Biochemist: The target is an (S)-ureidoglycine aminohydrolase cupin domain-containing protein from Actinomycetota.

Target sequence: MSHPPVVASTWQSLFDRLEDWGLKPGADSGTPMTRGCVLKTWQNVETGLWECTPGGWTVEDRPDEESVIILAGRARVTDADGTVNVISEGSTVVFPRGWYGRWDVEETIVKYYVSIR

Starting nanobody, numbered sequentially along the chain: QVQLQESGGGLEQAGDSLRLSCAASGLTFNIELAGWFRQAPGKEREFVAYIDLKKDKIYYTNSVKGRFTISRDNAKNTVYLQMNSLKPEDTAVYYCARVEKPSIHVNRRGKYYWGQGTQVTVSS

Co-folded model of the target and the binder:
Amino acid sequence: MSHPPVVASTWQSLFDRLEDWGLKPGADSGTPMTRGCVLKTWQNVETGLWECTPGGWTVEDRPDEESVIILAGRARVTDADGTVNVISEGSTVVFPRGWYGRWDVEETIVKYYVSIR
Amino acid sequence: QVQLQESGGGLEQAGDSLRLSCAASGLTFNIELAGWFRQAPGKEREFVAYIDLKKDKIYYTNSVKGRFTISRDNAKNTVYLQMNSLKPEDTAVYYCARVEKPSIHVNRRGKYYWGQGTQVTVSS
Repeated sequence: MSHPPVVASTWQSLFDRLEDWGLKPGADSGTPMTRGCVLKTWQNVETGLWECTPGGWTVEDRPDEESVIILAGRARVTDADGTVNVISEGSTVVFPRGWYGRWDVEETIVKYYVSIR
Repeated sequence: QVQLQESGGGLEQAGDSLRLSCAASGLTFNIELAGWFRQAPGKEREFVAYIDLKKDKIYYTNSVKGRFTISRDNAKNTVYLQMNSLKPEDTAVYYCARVEKPSIHVNRRGKYYWGQGTQVTVSS
């Protein structure tokens, strides 16, 4: 039997499927709570939708490569050298494995992600 | 089945101290987070203090640093919150939590287990 594509007509249609994924690990500012919906997992790869409320955390030695498009909200991403990138609806970001930095979510973020461990 | 039991809440005056306890039973898996959250009327639940058990690192929300201390007794599966120099803004329902160690995927977190909550009220 063939493997049909996973389809959602709009990303908003997935909101009823978001599951509570809890406090963002490493949170040290606010209480960034996450929800998520896994669309597909195979081997070391996962793709899905992720929502995070305002708050901040550090990232140390990121264990995965992650490709992201921001669907809603706004955040500041600060690199190890202090460079700040503001991301919002439409922003495309690739977080490389081994990355050190920081997220500060200012308006509830929604991202579509592909994570490769 | 996992059960978390908070105790130690109550009515205090500003400047007083209070110690919350949270005993866990039924834990049959590794835990990555143990800690305390609170929810004041009309506000969202916020973290107060937690232990990242994998890194053995403790986090405090800014408003409680220097006043609150989280600790644990692994033999009793119990986590404590020592609350000194209490302020009226500390008034909330305090919830203890344990988080199951997650899968290999970075964005997902393990299942959260919550206590029923204990009320802390601080009057001026």

Structural biologist: All the structures and binding changes here are computed predictions rather than measurements.

Biochemist: The first variant combines K55Y in the binder's CDR2 with N107M in CDR3. Is predicted binding increased, decreased or unchanged?

Structural biologist: Decreased, and no reliable pose emerges. Lys55 only grazes the target's Glu60, but Asn107 rests against target Trp21, Trp50 and Tyr113 and hydrogen-bonds to Glu66 and Lys111. Methionine cannot replace those bonds, a plausible cause, though K55Y may contribute.

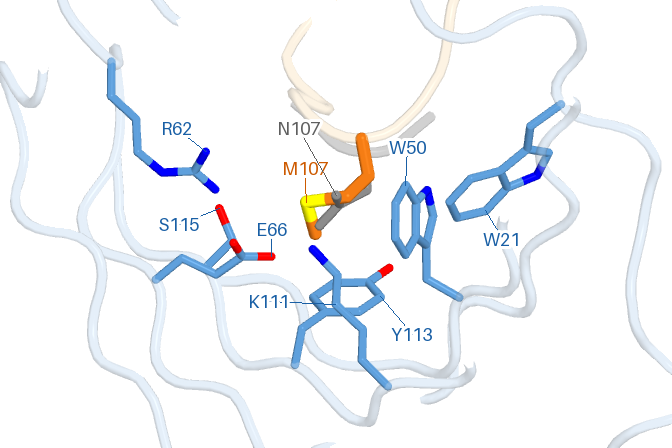
N107M near target Trp50, Glu66, Lys111 and Tyr113, with the old side chain gray, the new one orange and target residues blue. Dashes in these pictures mark polar contacts in a single prediction; only those that persist from model to model count as bonds in the text.

Biochemist: Assume A34E in CDR1 and V106D in CDR3 are introduced. Is binding predicted to drop?

Structural biologist: No, it's predicted to stay about level. Binder position 34 has no steady contact either way. Val106 lies against the target's Asp64, whereas aspartate forms salt bridges to target Lys24 and Arg62. Repulsion from Asp64 may cancel that gain. The starting design remains the running best.

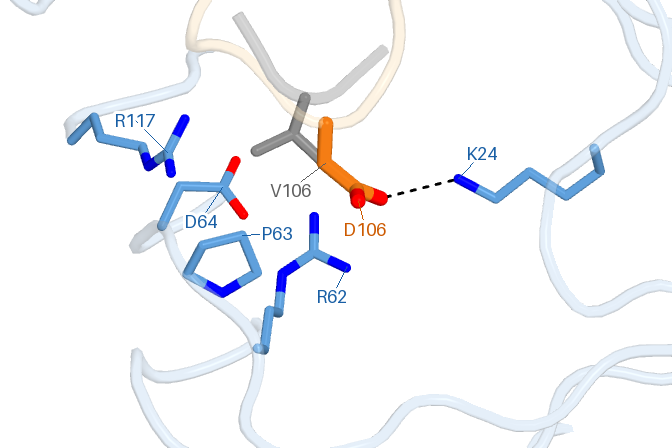
V106D beside target Lys24, Arg62 and Asp64.

Biochemist: Do Y50F and Y59M, both in CDR2, damage binding?

Structural biologist: They do; predicted binding suffers, and the placement becomes uncertain. Tyr50 leans on the target's Leu23 and hydrogen-bonds to the backbone of Gly26 and Ala27, while Tyr59 covers Gly26. Phenylalanine lacks the hydroxyl for those bonds and methionine lacks the flat ring, so either could be responsible.

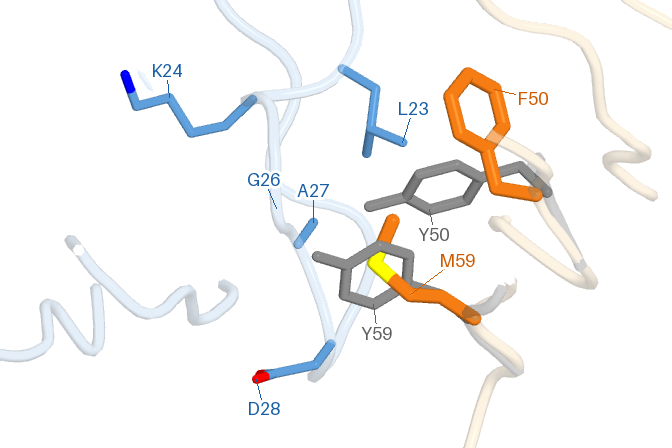
Y50F and Y59M laid onto the earlier pose, near target Leu23, Gly26 and Ala27.

Biochemist: How would you characterise the impact of R109G, in CDR3, on the bound state?

Structural biologist: The modelled bound state is stabilised, making this the running best. Arg109 lies against the target's Trp21 and Pro25, while glycine only brushes Trp21. The binder's Arg108 gains a hydrogen bond to target Thr41, so perhaps a smaller, more flexible neighbour lets the loop settle.

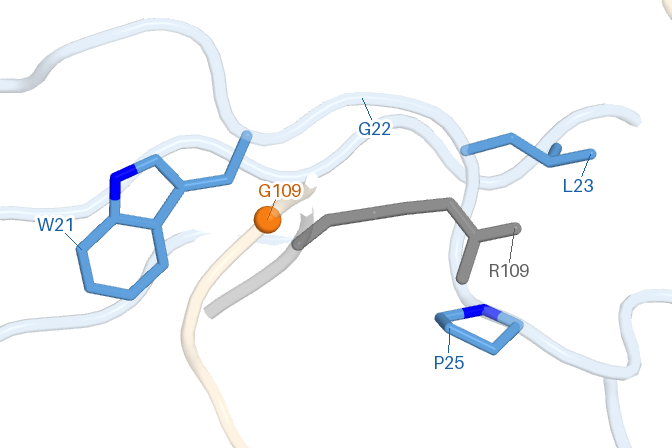
R109G next to target Trp21 and Pro25.

Biochemist: With Gly109 carried forward, characterise the outcome of V99Q in CDR3.

Structural biologist: Impaired binding is predicted. Val99 has no steady contact, and glutamine just reaches the target's Trp21. Elsewhere, the binder's Phe47 and His105 lose hydrogen bonds to target Thr31 and Gln43, although His105 gains one to Ser115. The longer side chain may disturb the fit in this setting.

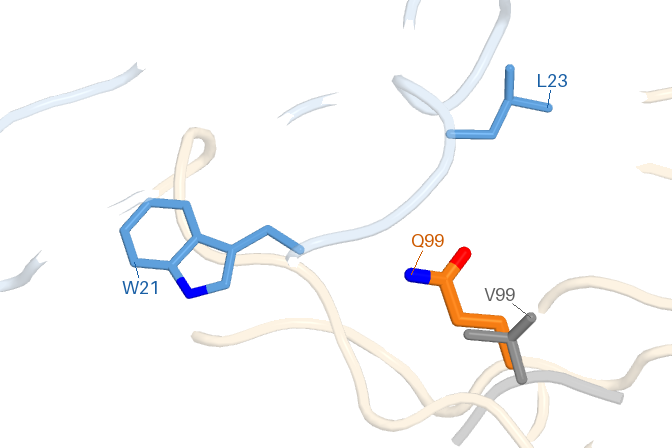
V99Q near target Trp21 and Leu23.

Biochemist: Classify the effect of V106I in CDR3.

Structural biologist: Predicted binding is sharply decreased, with no dependable pose. Valine sits against the target's Asp64, and isoleucine adds just one carbon. Since the compact aspartate is tolerated in the earlier pair, I suspect space is tight, but the contacts don't establish why the loss is so large.

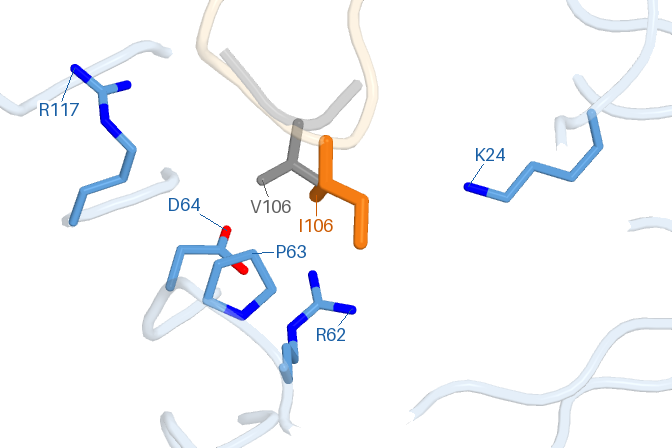
V106I beside target Arg62, Pro63 and Asp64.

Biochemist: Suppose CDR2 takes Y59S. Is binding predicted to drop?

Structural biologist: Yes, it's predicted to drop. In the running best, Tyr59 spans the target's Gly26 and Asp28; serine scarcely reaches Asp28. The pose shifts, and despite some new CDR3 contacts, the binder's Phe47 and Tyr50 both lose touch with target Leu23. The ring probably helps hold this side in place.

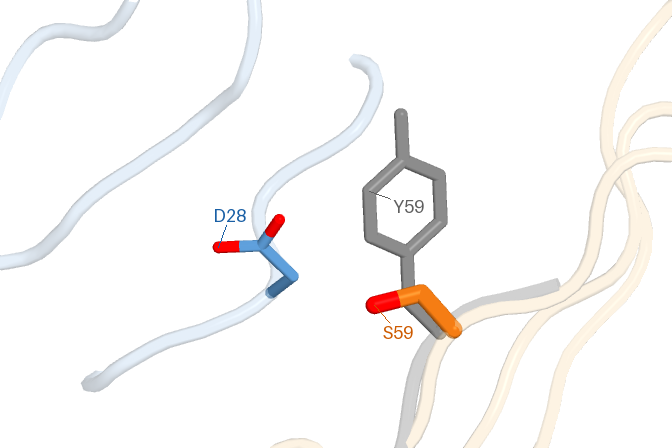
Y59S near target Asp28, with the old binder laid onto the new pose.

Biochemist: Assess whether Y50N in CDR2, together with R108N in CDR3, damages binding.

Structural biologist: It does; predicted binding suffers badly, leaving no trustworthy pose. Arg108 stretches along the target's Trp21 and Val38, hydrogen-bonds to Thr41 and forms a salt bridge with Glu46. Asparagine is short and uncharged, so it probably replaces neither that nor Tyr50's reach to the target backbone. Their shares can't be separated.

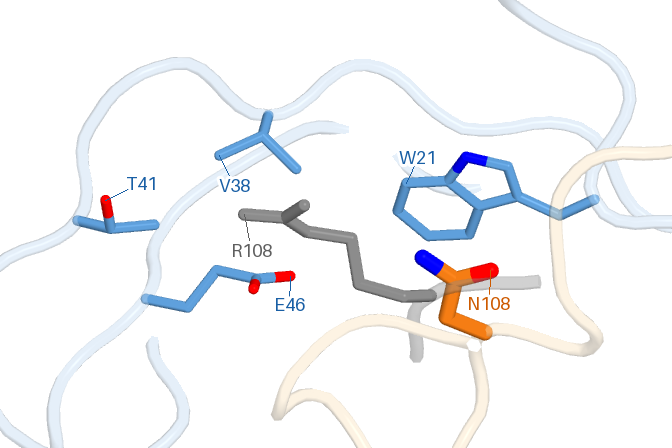
R108N among target Trp21, Val38, Thr41 and Glu46.

Biochemist: What do G109S and Y112I, both in CDR3, do to the bound state?

Structural biologist: It's predicted to be strongly destabilised, with no convincing placement. Tyr112 rests on the target's Gly22 and hydrogen-bonds to the backbone of Leu23, which isoleucine's side chain cannot do. Serine may also restrict the loop where Gly109 skims target Trp21. Neither replacement is isolated.

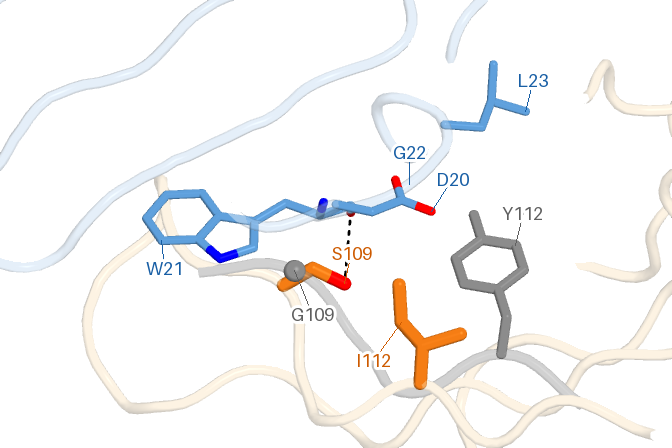
Y112I and G109S near target Trp21, Gly22 and Leu23.

Biochemist: Characterise the outcome of H105E with R108L, again in CDR3.

Structural biologist: Severely impaired binding is predicted, and the pose is unresolved. His105 lies across the target's Thr41, Asn44, Val45 and Glu46 and bonds to the backbone of Gln43. Glutamate would put negative charge near Glu46 just as leucine removes Arg108's salt bridge to it, and both could hurt.

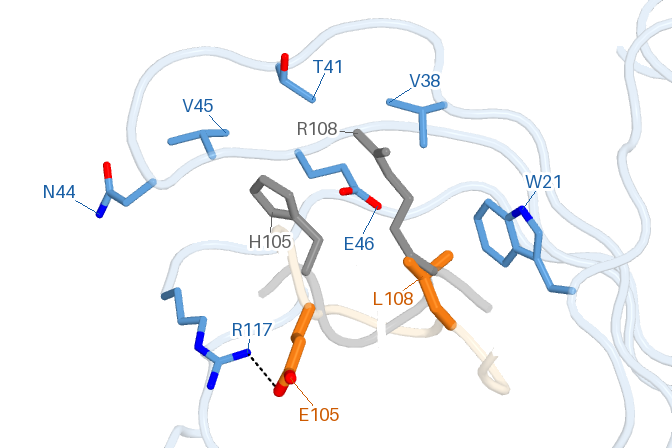
R108L and H105E around target Val38, Thr41, Asn44 and Glu46.

Biochemist: How do you classify I31V with E32L in CDR1?

Structural biologist: Predicted binding is essentially unchanged. Neither binder position contacts the target steadily before or after, which probably explains why even losing a charge matters little. The running best still carries only R109G.

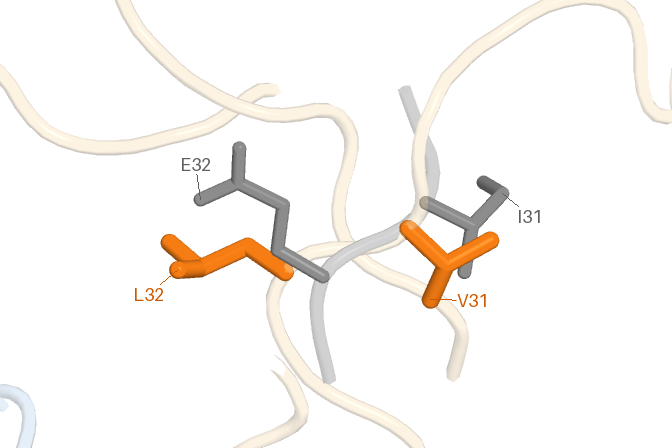
I31V and E32L, with no target residue close enough to be drawn.

Biochemist: Assume I104L and N107M go into CDR3. Is binding predicted to drop?

Structural biologist: Yes, steeply, and the prediction offers no firm pose. Ile104 bonds to the target's Arg117 through its backbone, which leucine could in principle preserve. Suspicion falls more on methionine, again removing Asn107's bonds to target Glu66 and Lys111, though it is never tried alone.

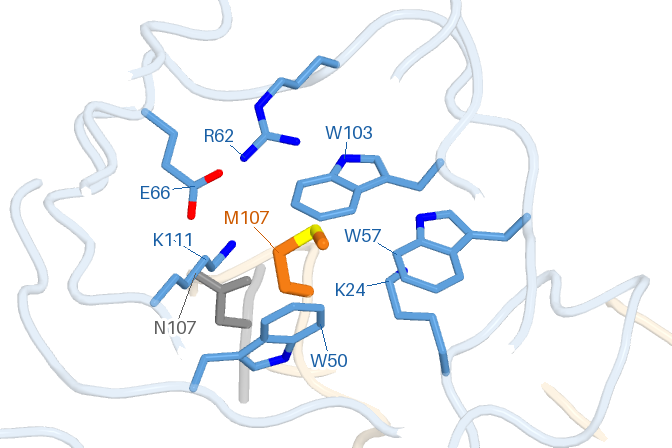
N107M near target Trp50, Glu66 and Lys111.

Biochemist: Does pairing N107H with Y112L in CDR3 damage binding?

Structural biologist: It does; predicted binding suffers greatly, without a credible pose. Histidine can hydrogen-bond, but its ring may not fit where asparagine bridges the target's Glu66 and Lys111. Leucine also gives up Tyr112's bond to target Leu23, so the cause is ambiguous.

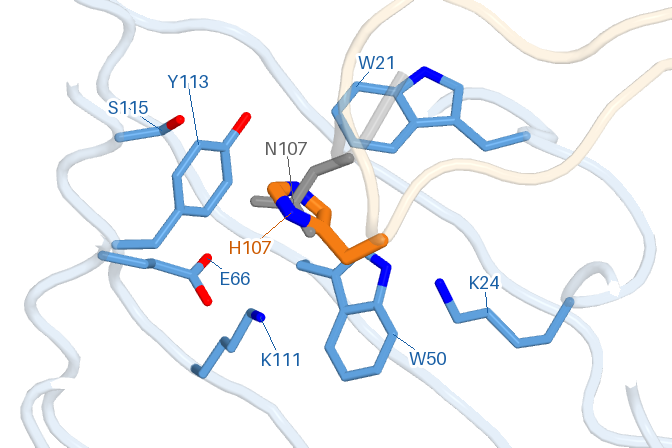
N107H among target Trp50, Glu66, Lys111 and Tyr113.

Biochemist: How do I104P and H105F, in CDR3, affect the bound state?

Structural biologist: It's stabilised in the prediction, and this becomes the running best. Proline trades Ile104's backbone hydrogen bond for close contact with the target's Arg117. Phenylalanine loses histidine's bond to target Gln43 but still covers Thr41, Asn44, Val45 and Glu46, and adds Arg117. A broader ring and a stiffer loop may both help.

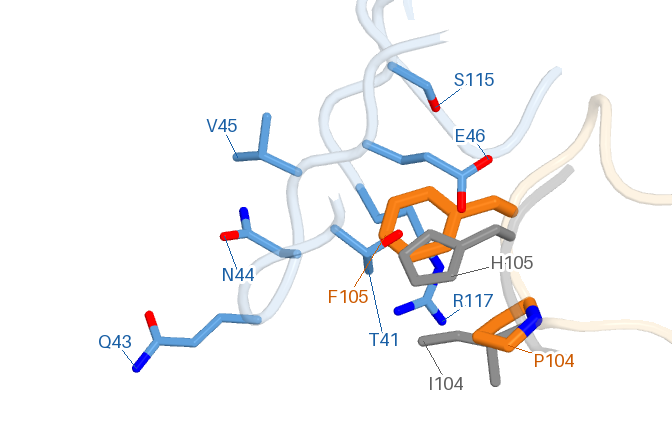
H105F and I104P beside target Thr41, Asn44, Val45, Glu46 and Arg117.

Biochemist: With Pro104, Phe105 and Gly109 in place, characterise the outcome of V99Q plus Y112L in CDR3.

Structural biologist: Greatly improved binding is predicted, giving a new running best. Unlike Val99, Gln99 meets the target's Gly22 and hydrogen-bonds to the backbone of Leu23, taking over from Tyr112. Leu112 keeps the Gly22 contact and adds target Met33. The binder's Gly110 gains a backbone bond with target Trp21, and its Leu33 now meets Leu23 as Phe47 lets go.

Both replacements appear earlier in losing variants. Leucine plausibly makes room for glutamine, which restores the bond that leucine cannot make, though the changes at 104 and 105 may also matter.

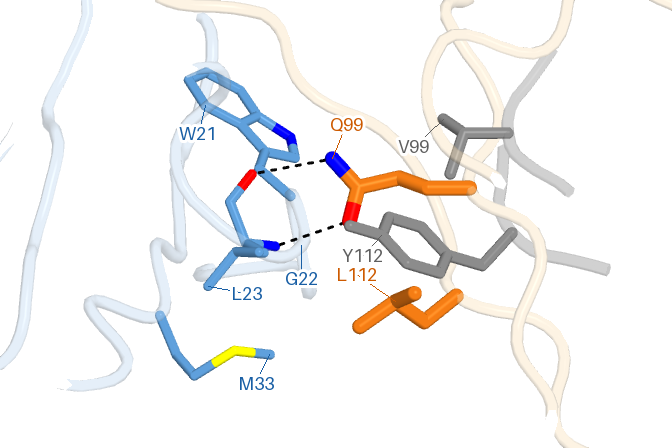
Y112L and V99Q against target Trp21, Gly22, Leu23 and Met33.

Biochemist: Which design is best overall?

Structural biologist: That one, carrying V99Q, I104P, H105F, R109G and Y112L. Its interface is confidently modelled, and its predicted binding is far better than the starting design's.

Final sequence: QVQLQESGGGLEQAGDSLRLSCAASGLTFNIELAGWFRQAPGKEREFVAYIDLKKDKIYYTNSVKGRFTISRDNAKNTVYLQMNSLKPEDTAVYYCARQEKPSPFVNRGGKLYWGQGTQVTVSS

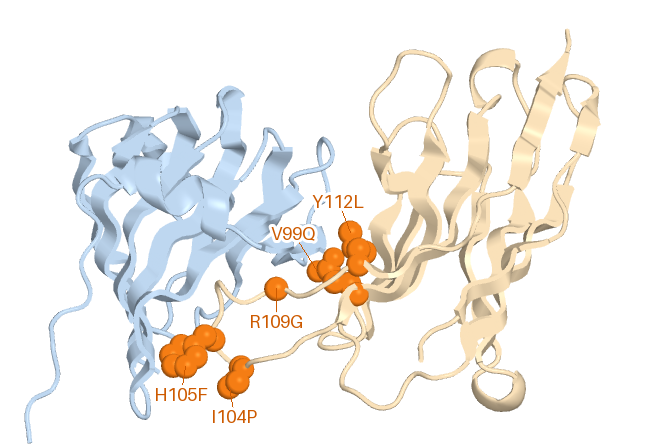
The whole final complex, with the target pale blue, the binder pale orange and side chains that differ from the start as orange spheres.

Biochemist: What does this target want from a binder?

Structural biologist: The predictions favor a CDR3 that satisfies the target's backbone from Trp21 to Leu23, using Gln99 and the main chain of Gly110, with leucine at 112 against target Met33 and glycine at 109. They also favor proline and phenylalanine together at 104 and 105 near target Arg117, a compact residue at 106, a small amide at 107 bridging target Glu66 and Lys111, and a long positive side chain at 108 for target Glu46.

Outside CDR3, they favor tyrosines at 50 and 59 against the target's Gly26 to Asp28 loop, supported by the framework's Phe37 and Phe47. Binder positions 31, 32 and 34 appear tolerant.

They argue against isoleucine at 106, serine at 59, and glutamine at 99 while Tyr112 remains. With less certainty, since the evidence comes from pairs, they also disfavor negative charge at 105, replacing Tyr50, Asn107 or Arg108, and removing Tyr112 without supplying another partner for the backbone of target Leu23.